# Fitting a minibinder to a helical face of a CopG family protein

How does a small protein grip a surface that mixes acidic side chains with aromatic rings? Burying a carboxylate costs it its water, so a binder must offer polar partners while also covering the greasy patches nearby. This is the problem posed by a helical site on a CopG family ribbon-helix-helix protein from Rhodococcus koreensis.

Target sequence, possibly one domain of the protein: MSWGDGCAHALDALAGRLDSDRAELIRLAARQLLANWRDLDQAVTEGIYRGDANRDLLIARNTRRRQTAAANRATHPPAARRAPSPQGNPFGKRHVFRFDEDTKRRLEELADEYGPRRMSALLRVGIRRLIENPAADEALAQARRVAAPPRTARVDVALDDERDCPGSG

Starting minibinder, 67 residues: SGLTEEQLRQFEEFARDFARRNRRYSMIYRFFEDVLEEFQRKYGYRLTGLDRYRMYRIALRVFREFQ

Computed backbone of the complex, before any changes:
Amino acid sequence: MSWGDGCAHALDALAGRLDSDRAELIRLAARQLLANWRDLDQAVTEGIYRGDANRDLLIARNTRRRQTAAANRATHPPAARRAPSPQGNPFGKRHVFRFDEDTKRRLEELADEYGPRRMSALLRVGIRRLIENPAADEALAQARRVAAPPRTARVDVALDDERDCPGSG
Amino acid sequence: SGLTEEQLRQFEEFARDFARRNRRYSMIYRFFEDVLEEFQRKYGYRLTGLDRYRMYRIALRVFREFQ
């Protein structure tokens, strides 16, 4: 599975194509995720361990950059030292989405199989599969025909994760 | 640094033996985590993220064989 530039950008593109929005599409992705979770176990696990491999590549690239920057400092006095890493969230912006209570409970139960804080990773897999689904428009149309239960549950989601972006290698 | 091809083969045989000795798993994630934990308890190799990914691919193949 490839995550590309991240789920937020790709989700917005899909929303434009289907005349939808993020919230509607993430709920659809969750529905399909829960219906097909056995297919997604491999995809989630693949994403976790591919991310570990990509982290090593990013570390190696950053080490080389630091070595080059150190060599260059001898010829360019620093005007100001850069602060430690920016105070921003390294995993990107978090968003709140609303689900019905049963869907949130089922998502939490499934995510717990992969350990703490895996809800975002699970939903990102679901979103990616929806983006790649050639029948996503038919699935959306079908979902729109069904009455929805009240959406009283909140889920915080990080739509992007730098570990899901493969390095140049 | 990283596992040799021989050590990866060693892991594959370990995973097959593990699968024969243990209950059937419904999830590749749990199967791999358990196999890896036992393998590291026995051998204690230092693993890179790339090593873990290669081992995951091997474990996935074994997992599918025992399903």

All structures and binding effects described here are computed predictions, and none is measured. The binder meets the site with helices 2 and 3 and the loop before helix 2. Every swap is in the binder and is made on the running best, initially the starting design.

## 1. I28V and E33D

Problem: In helix 2, binder Ile28 packs against target Asp41 and Gln42, and binder Glu33 hydrogen-bonds to target Tyr49. What happens when each loses a carbon?

Solution: The design is predicted to bind more weakly. Val28 keeps the backbone hydrogen bond to target Asp41 but trades Gln42 for Thr45, while Asp33 finds no lasting partner. Shorter reach at either position could be responsible.

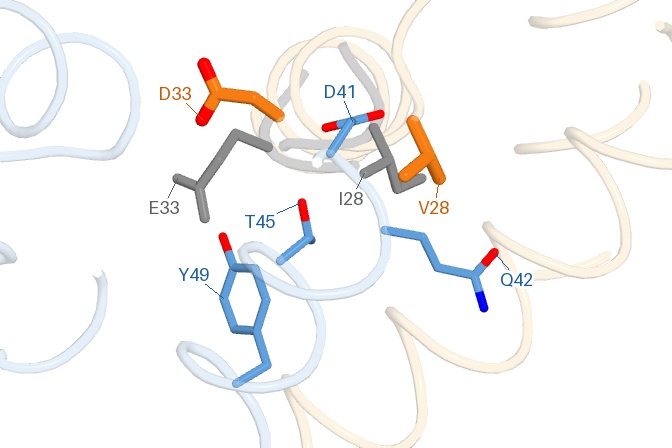
I28V and E33D beside target Asp41, Gln42, Thr45 and Tyr49, with old side chains gray, new ones orange and target residues blue. Throughout, dashed lines are the polar contacts of just the one model drawn; only those that persist from model to model count as bonds in the text.

## 2. E33L and Y53R

Problem: Binder Tyr53, in helix 3, hydrogen-bonds to target Glu46 and Arg50 and packs against both, plus Tyr49 and Ala53. Can arginine replace it while leucine replaces Glu33, the partner of target Tyr49?

Solution: Predicted affinity is far lower, and no reliable bound arrangement emerges. Losing the ring and putting a positive charge near target Arg50 may hurt, though the leucine's share is unknown.

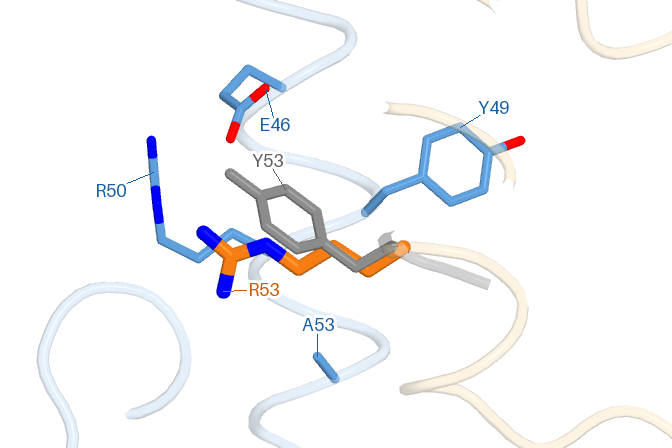
Y53R with target Glu46, Tyr49, Arg50 and Ala53.

## 3. S26N and Y53H

Problem: Binder Ser26, in the loop, only grazes target Arg38 and Asp41, whereas Tyr53 lies against target Glu46, Tyr49, Arg50 and Ala53. How do asparagine and histidine fare?

Solution: The modelled interface deteriorates. Asn26 makes no steady contact. His53 still hydrogen-bonds to target Glu46 but no longer packs on it or bonds to Arg50, and binder Tyr56 loses its Glu46 bond. The smaller, more polar ring may cover this patch less well, although neither swap is isolated.

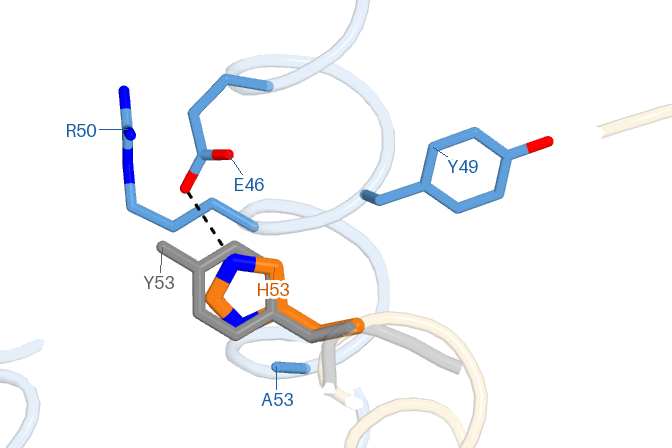
Y53H with target Glu46, Tyr49, Arg50 and Ala53.

## 4. I28S

Problem: Binder Ile28 rests on target Asp41 and Gln42. What does a small hydroxyl side chain do here?

Solution: This design comes out behind in the prediction. Ser28 adds a hydrogen bond to target Asp41 but gives up the packing. Binder Leu50 gains contact with target Ala53, while the binder's Arg52 salt bridge to target Asp52 and Tyr56 bond to target Glu46 vanish. Nonpolar bulk seems worth more here than an extra polar contact.

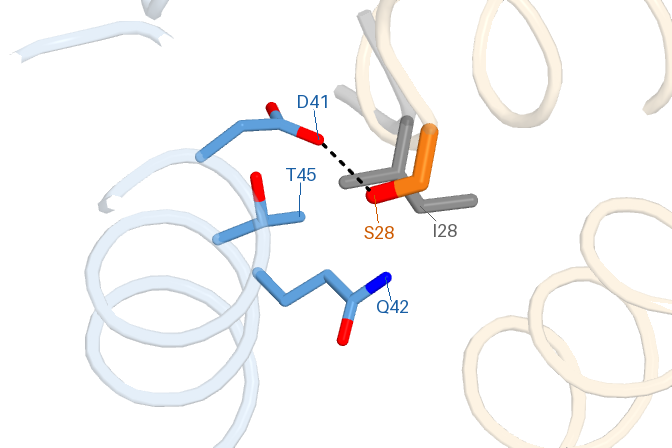
I28S with target Asp41, Gln42 and Thr45.

## 5. I28K

Problem: Binder Ile28 sits against an acid, target Asp41, and its neighbour Gln42. How does lysine fare?

Solution: It is predicted to bind much more weakly, and its placement is uncertain. A flexible, charged chain probably cannot reproduce isoleucine's compact packing, even with an acid nearby.

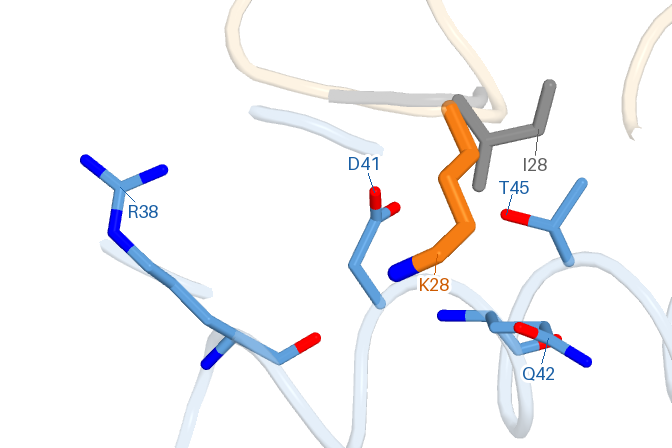
I28K laid onto the earlier design's pose, with target Arg38, Asp41, Gln42 and Thr45.

## 6. L60F

Problem: Binder Leu60, in helix 3, leans on target Gln42. What does an aromatic ring change?

Solution: Predicted affinity is about the same, and Leu60 stays. Phe60 also packs on target Gln42, but binder Ile28 and Arg64 lose touch with that residue, and binder Tyr56 loses its bond to target Glu46. The ring may simply displace as much as it contributes.

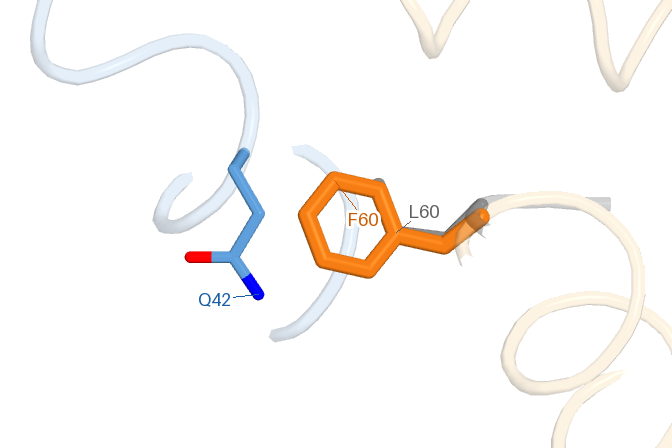
L60F with target Gln42.

## 7. M27L and F32M

Problem: Binder Met27, in the loop, packs against target Trp37, Asp41 and Tyr114, and Phe32, in helix 2, against target Tyr49. What follows when they become leucine and methionine?

Solution: The design is predicted to bind more tightly and becomes the running best. Leu27 keeps target Trp37 and Asp41, Met32 keeps Tyr49, and binder Leu36 now reaches that ring too. The Tyr114 contact and binder Arg52's salt bridge are lost. Flexible methionine may let helix 2 settle better, but the credit belongs to the pair.

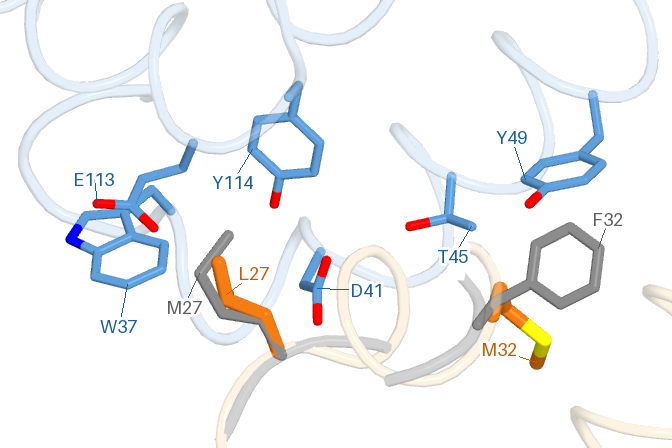
M27L and F32M with target Trp37, Asp41, Thr45, Tyr49, Glu113 and Tyr114.

## 8. R30N

Problem: Binder Arg30, in helix 2, just brushes target Glu113. What happens with neutral asparagine?

Solution: Predicted affinity is lower. Asn30 touches target Glu113 just as lightly, so contacts do not explain the drop. Lost long-range charge attraction or asparagine's poor helix-forming tendency might.

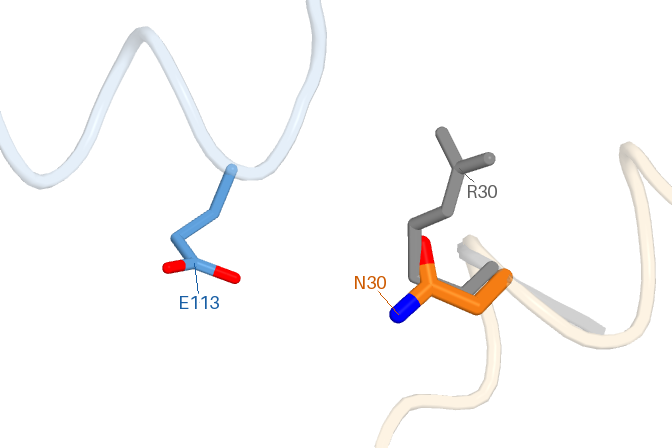
R30N with target Glu113.

## 9. L36K and Y56R

Problem: Binder Leu36 touches target Tyr49. Binder Tyr56, in helix 3, covers target Thr45, Glu46 and Tyr49 and hydrogen-bonds to Glu46. How do two positive side chains do instead?

Solution: The modelled interface deteriorates sharply, leaving no trustworthy pose. Both swaps put charge where nonpolar surface meets target Tyr49, a plausible cost that cannot be divided between them.

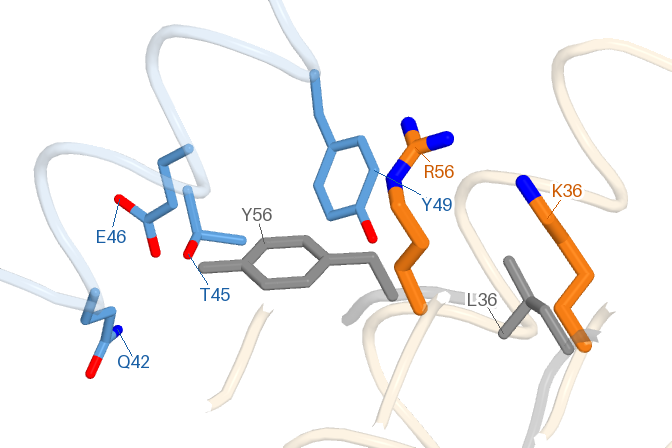
Y56R and L36K with target Gln42, Thr45, Glu46 and Tyr49.

## 10. L36I and R64T

Problem: Binder Leu36 packs on target Tyr49, and Arg64, in helix 3, hydrogen-bonds to target Gln42. What do two beta-branched replacements do?

Solution: The prediction is essentially level, so neither is kept. Ile36 preserves the packing, while Thr64 has no stable partner. The bond to target Gln42 appears dispensable.

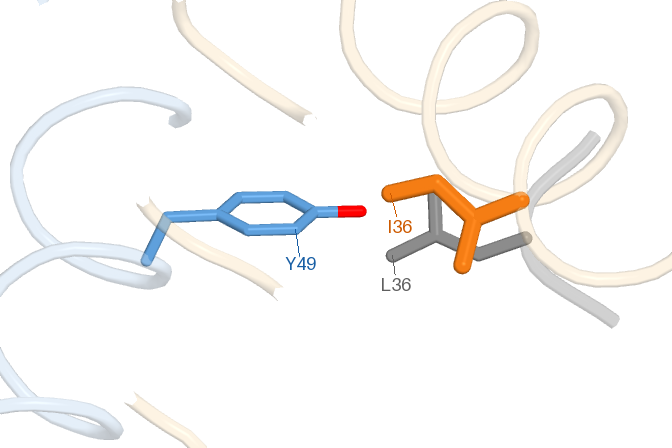
L36I with target Tyr49.

## 11. M32P and R64K

Problem: Binder Met32 lies against target Tyr49, and Arg64 bonds to target Gln42. How do proline and lysine compare?

Solution: The design falls far behind in the prediction, with no dependable docking. Proline is the likelier cause, since it lacks the amide hydrogen a helix needs and position 64 has already accepted threonine. The swaps are not tested apart, however.

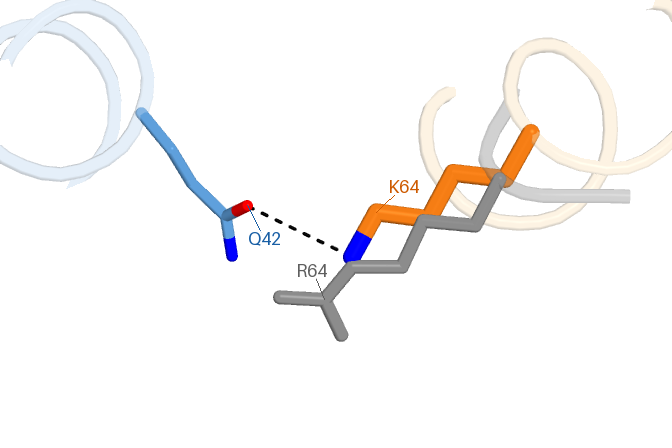
R64K with target Gln42.

## 12. Y53F

Problem: In the running best, binder Tyr53 hydrogen-bonds to target Glu46 and packs on Glu46, Tyr49 and Arg50. Does its hydroxyl matter?

Solution: Predicted binding hardly changes, and tyrosine stays. Phe53 lets go of target Glu46 but still packs on Tyr49 and Arg50. Together with the arginine and histidine designs, this suggests that the six-membered ring matters more than the hydrogen bond.

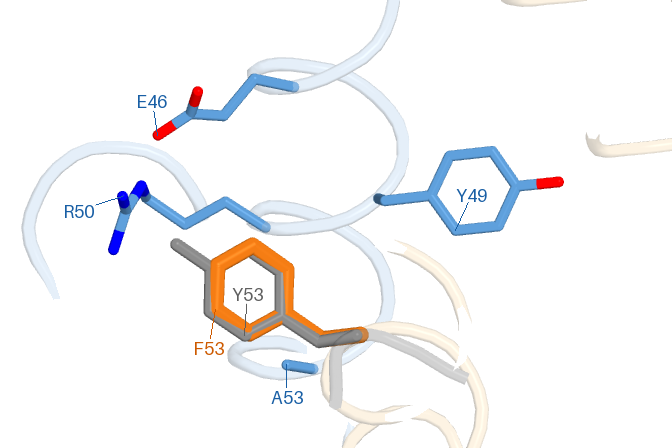
Y53F with target Glu46, Tyr49, Arg50 and Ala53.

## 13. E33I and Y56W

Problem: Binder Glu33 bonds to target Tyr49, while Tyr56 fits against target Thr45, Glu46 and Tyr49 and bonds to Glu46. What do isoleucine and tryptophan bring?

Solution: Predicted affinity is much lower, and the complex cannot be modelled with confidence. Position 56 may need tyrosine's particular shape, which neither tryptophan nor arginine offers, though both are tried alongside another swap.

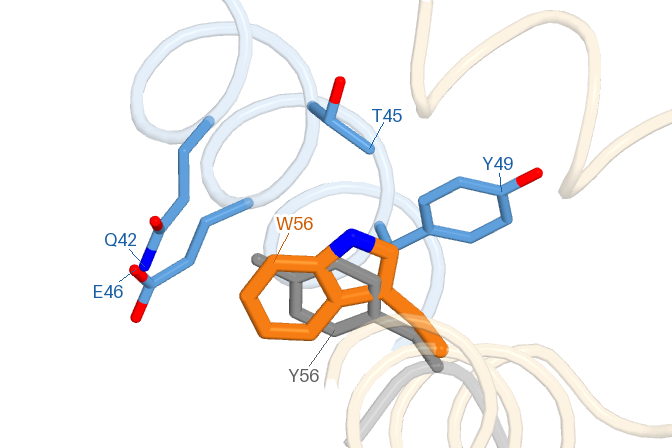
Y56W with target Gln42, Thr45, Glu46 and Tyr49.

## 14. Y29H

Problem: Binder Tyr29, in helix 2, packs on target Thr45, Ile48, Tyr49 and Tyr114 and hydrogen-bonds to the Tyr114 backbone. How does histidine fit?

Solution: The modelled interface improves, making this the running best. His29 hydrogen-bonds to target Asp41 and Glu113 and packs on Thr45, Glu113 and Tyr114. Binder Arg30 gains a salt bridge to target Glu113, and binder Ile28 and Tyr53 add packing, while binder Glu33 and Leu36 leave target Tyr49. A compact ring with two nitrogens probably suits the space between the two acids.

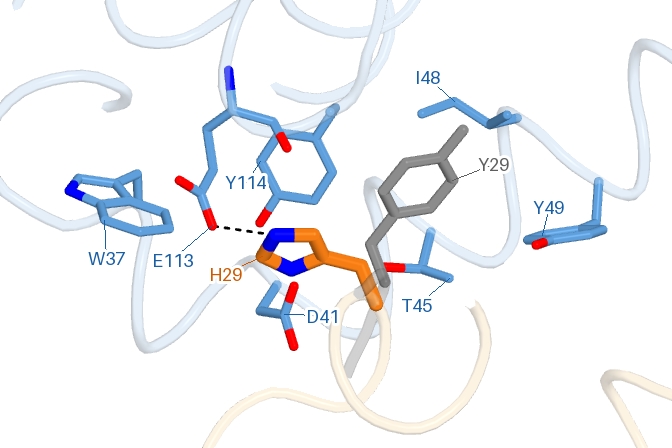
Y29H with target Trp37, Asp41, Thr45, Ile48, Tyr49, Glu113 and Tyr114.

## 15. E33R and G49L

Problem: Binder Glu33 now has no steady partner, and Gly49, in helix 3, makes only a backbone hydrogen bond to target Asp56. What do arginine and leucine change?

Solution: The design comes out ahead in the prediction, and both swaps join the running best. Leu49 keeps the backbone bond and adds packing on target Asp52 and Asp56, while Arg33 skims Glu113. Added contact, a steadier helix or a better charge match could each contribute.

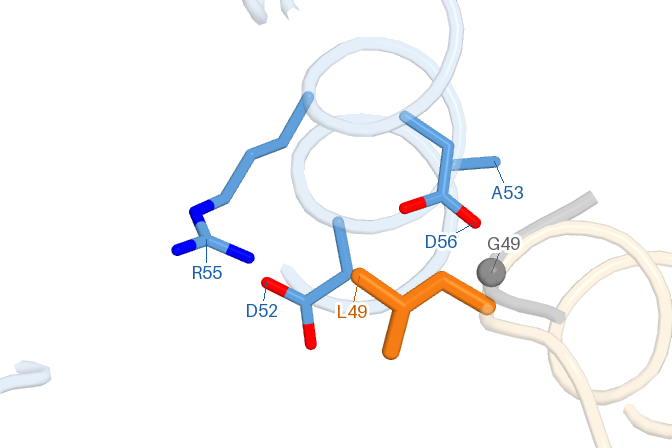
G49L with target Asp52, Ala53, Arg55 and Asp56.

## 16. I28V and M32K

Problem: Binder Ile28 packs on target Asp41 and Gln42, and Met32 on target Tyr49. Can valine and lysine take their places?

Solution: The design is predicted to bind far more weakly, with no convincing bound structure. Valine also appears in design 1, which loses less ground, so a charge beside target Tyr49 may be adding to the cost.

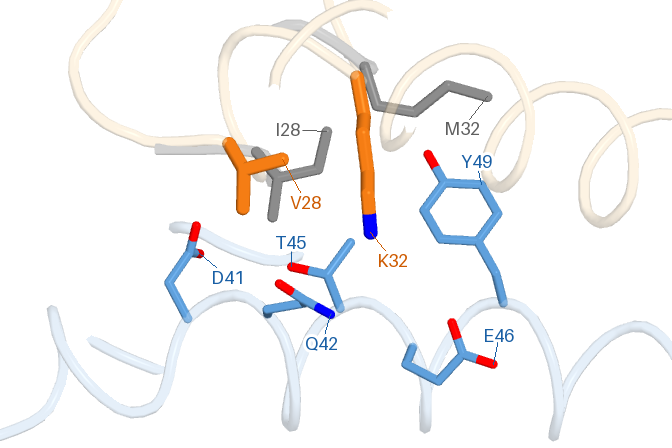
I28V and M32K laid onto the earlier design's pose, with target Asp41, Gln42, Thr45, Glu46 and Tyr49.

## 17. L50M and L60A

Problem: In helix 3, binder Leu50 lightly touches target Ala53 and Asp56, and Leu60 packs on target Gln42. What happens with methionine and alanine?

Solution: The modelled interface deteriorates greatly, and the binder's position is unresolved. Since phenylalanine is tolerated at position 60, alanine may be too small, but methionine's role cannot be excluded.

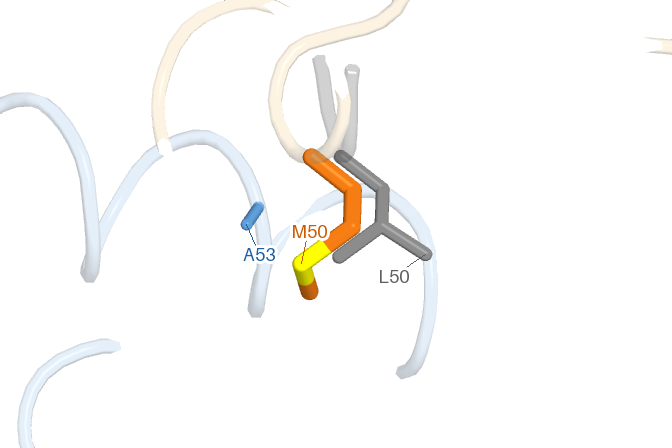
L50M laid onto the earlier design's pose, with target Ala53.

## What this target wants

The overall best is design 15, which carries M27L, Y29H, F32M, E33R and G49L. Its interface is modelled with confidence, and its predicted affinity is far higher than the starting design's.

Final sequence: SGLTEEQLRQFEEFARDFARRNRRYSLIHRFMRDVLEEFQRKYGYRLTLLDRYRMYRIALRVFREFQ

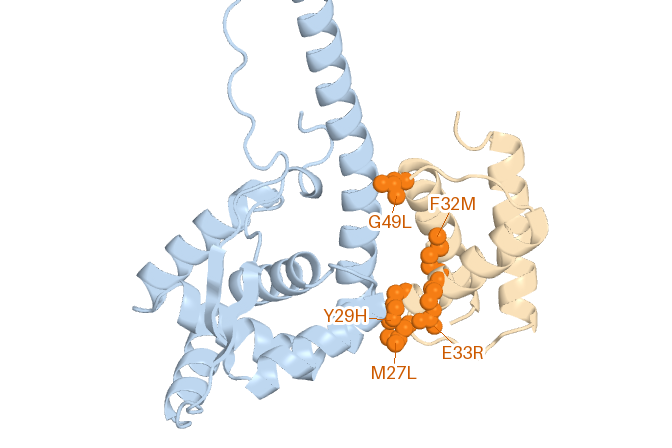
The final complex, with the target pale blue, the binder pale orange and side chains that differ from the start as orange spheres.

Around target Trp37, Asp41 and Gln42, the predictions favor nonpolar packing from binder Leu27 and Ile28. They favor histidine at binder position 29, bridging target Asp41 and Glu113, with Arg30 supplying a positive partner for Glu113.

At target Tyr49, they favor nonpolar and aromatic cover: binder Met32, tyrosine or phenylalanine at 53, and Tyr56. Target Glu46 takes hydrogen bonds from both binder tyrosines and a salt bridge from binder Arg57, which no swap tests. At the edges, the favored design has binder Leu49 against target Asp52 and Asp56, and a bulky nonpolar residue at 60 against target Gln42. Binder Arg64 seems optional.

The predictions argue against serine or lysine at binder position 28 and asparagine at 30. Less certainly, because the evidence comes from paired swaps, they argue against proline at 32, positive charge at 32, 36, 53 or 56, tryptophan at 56 and alanine at 60.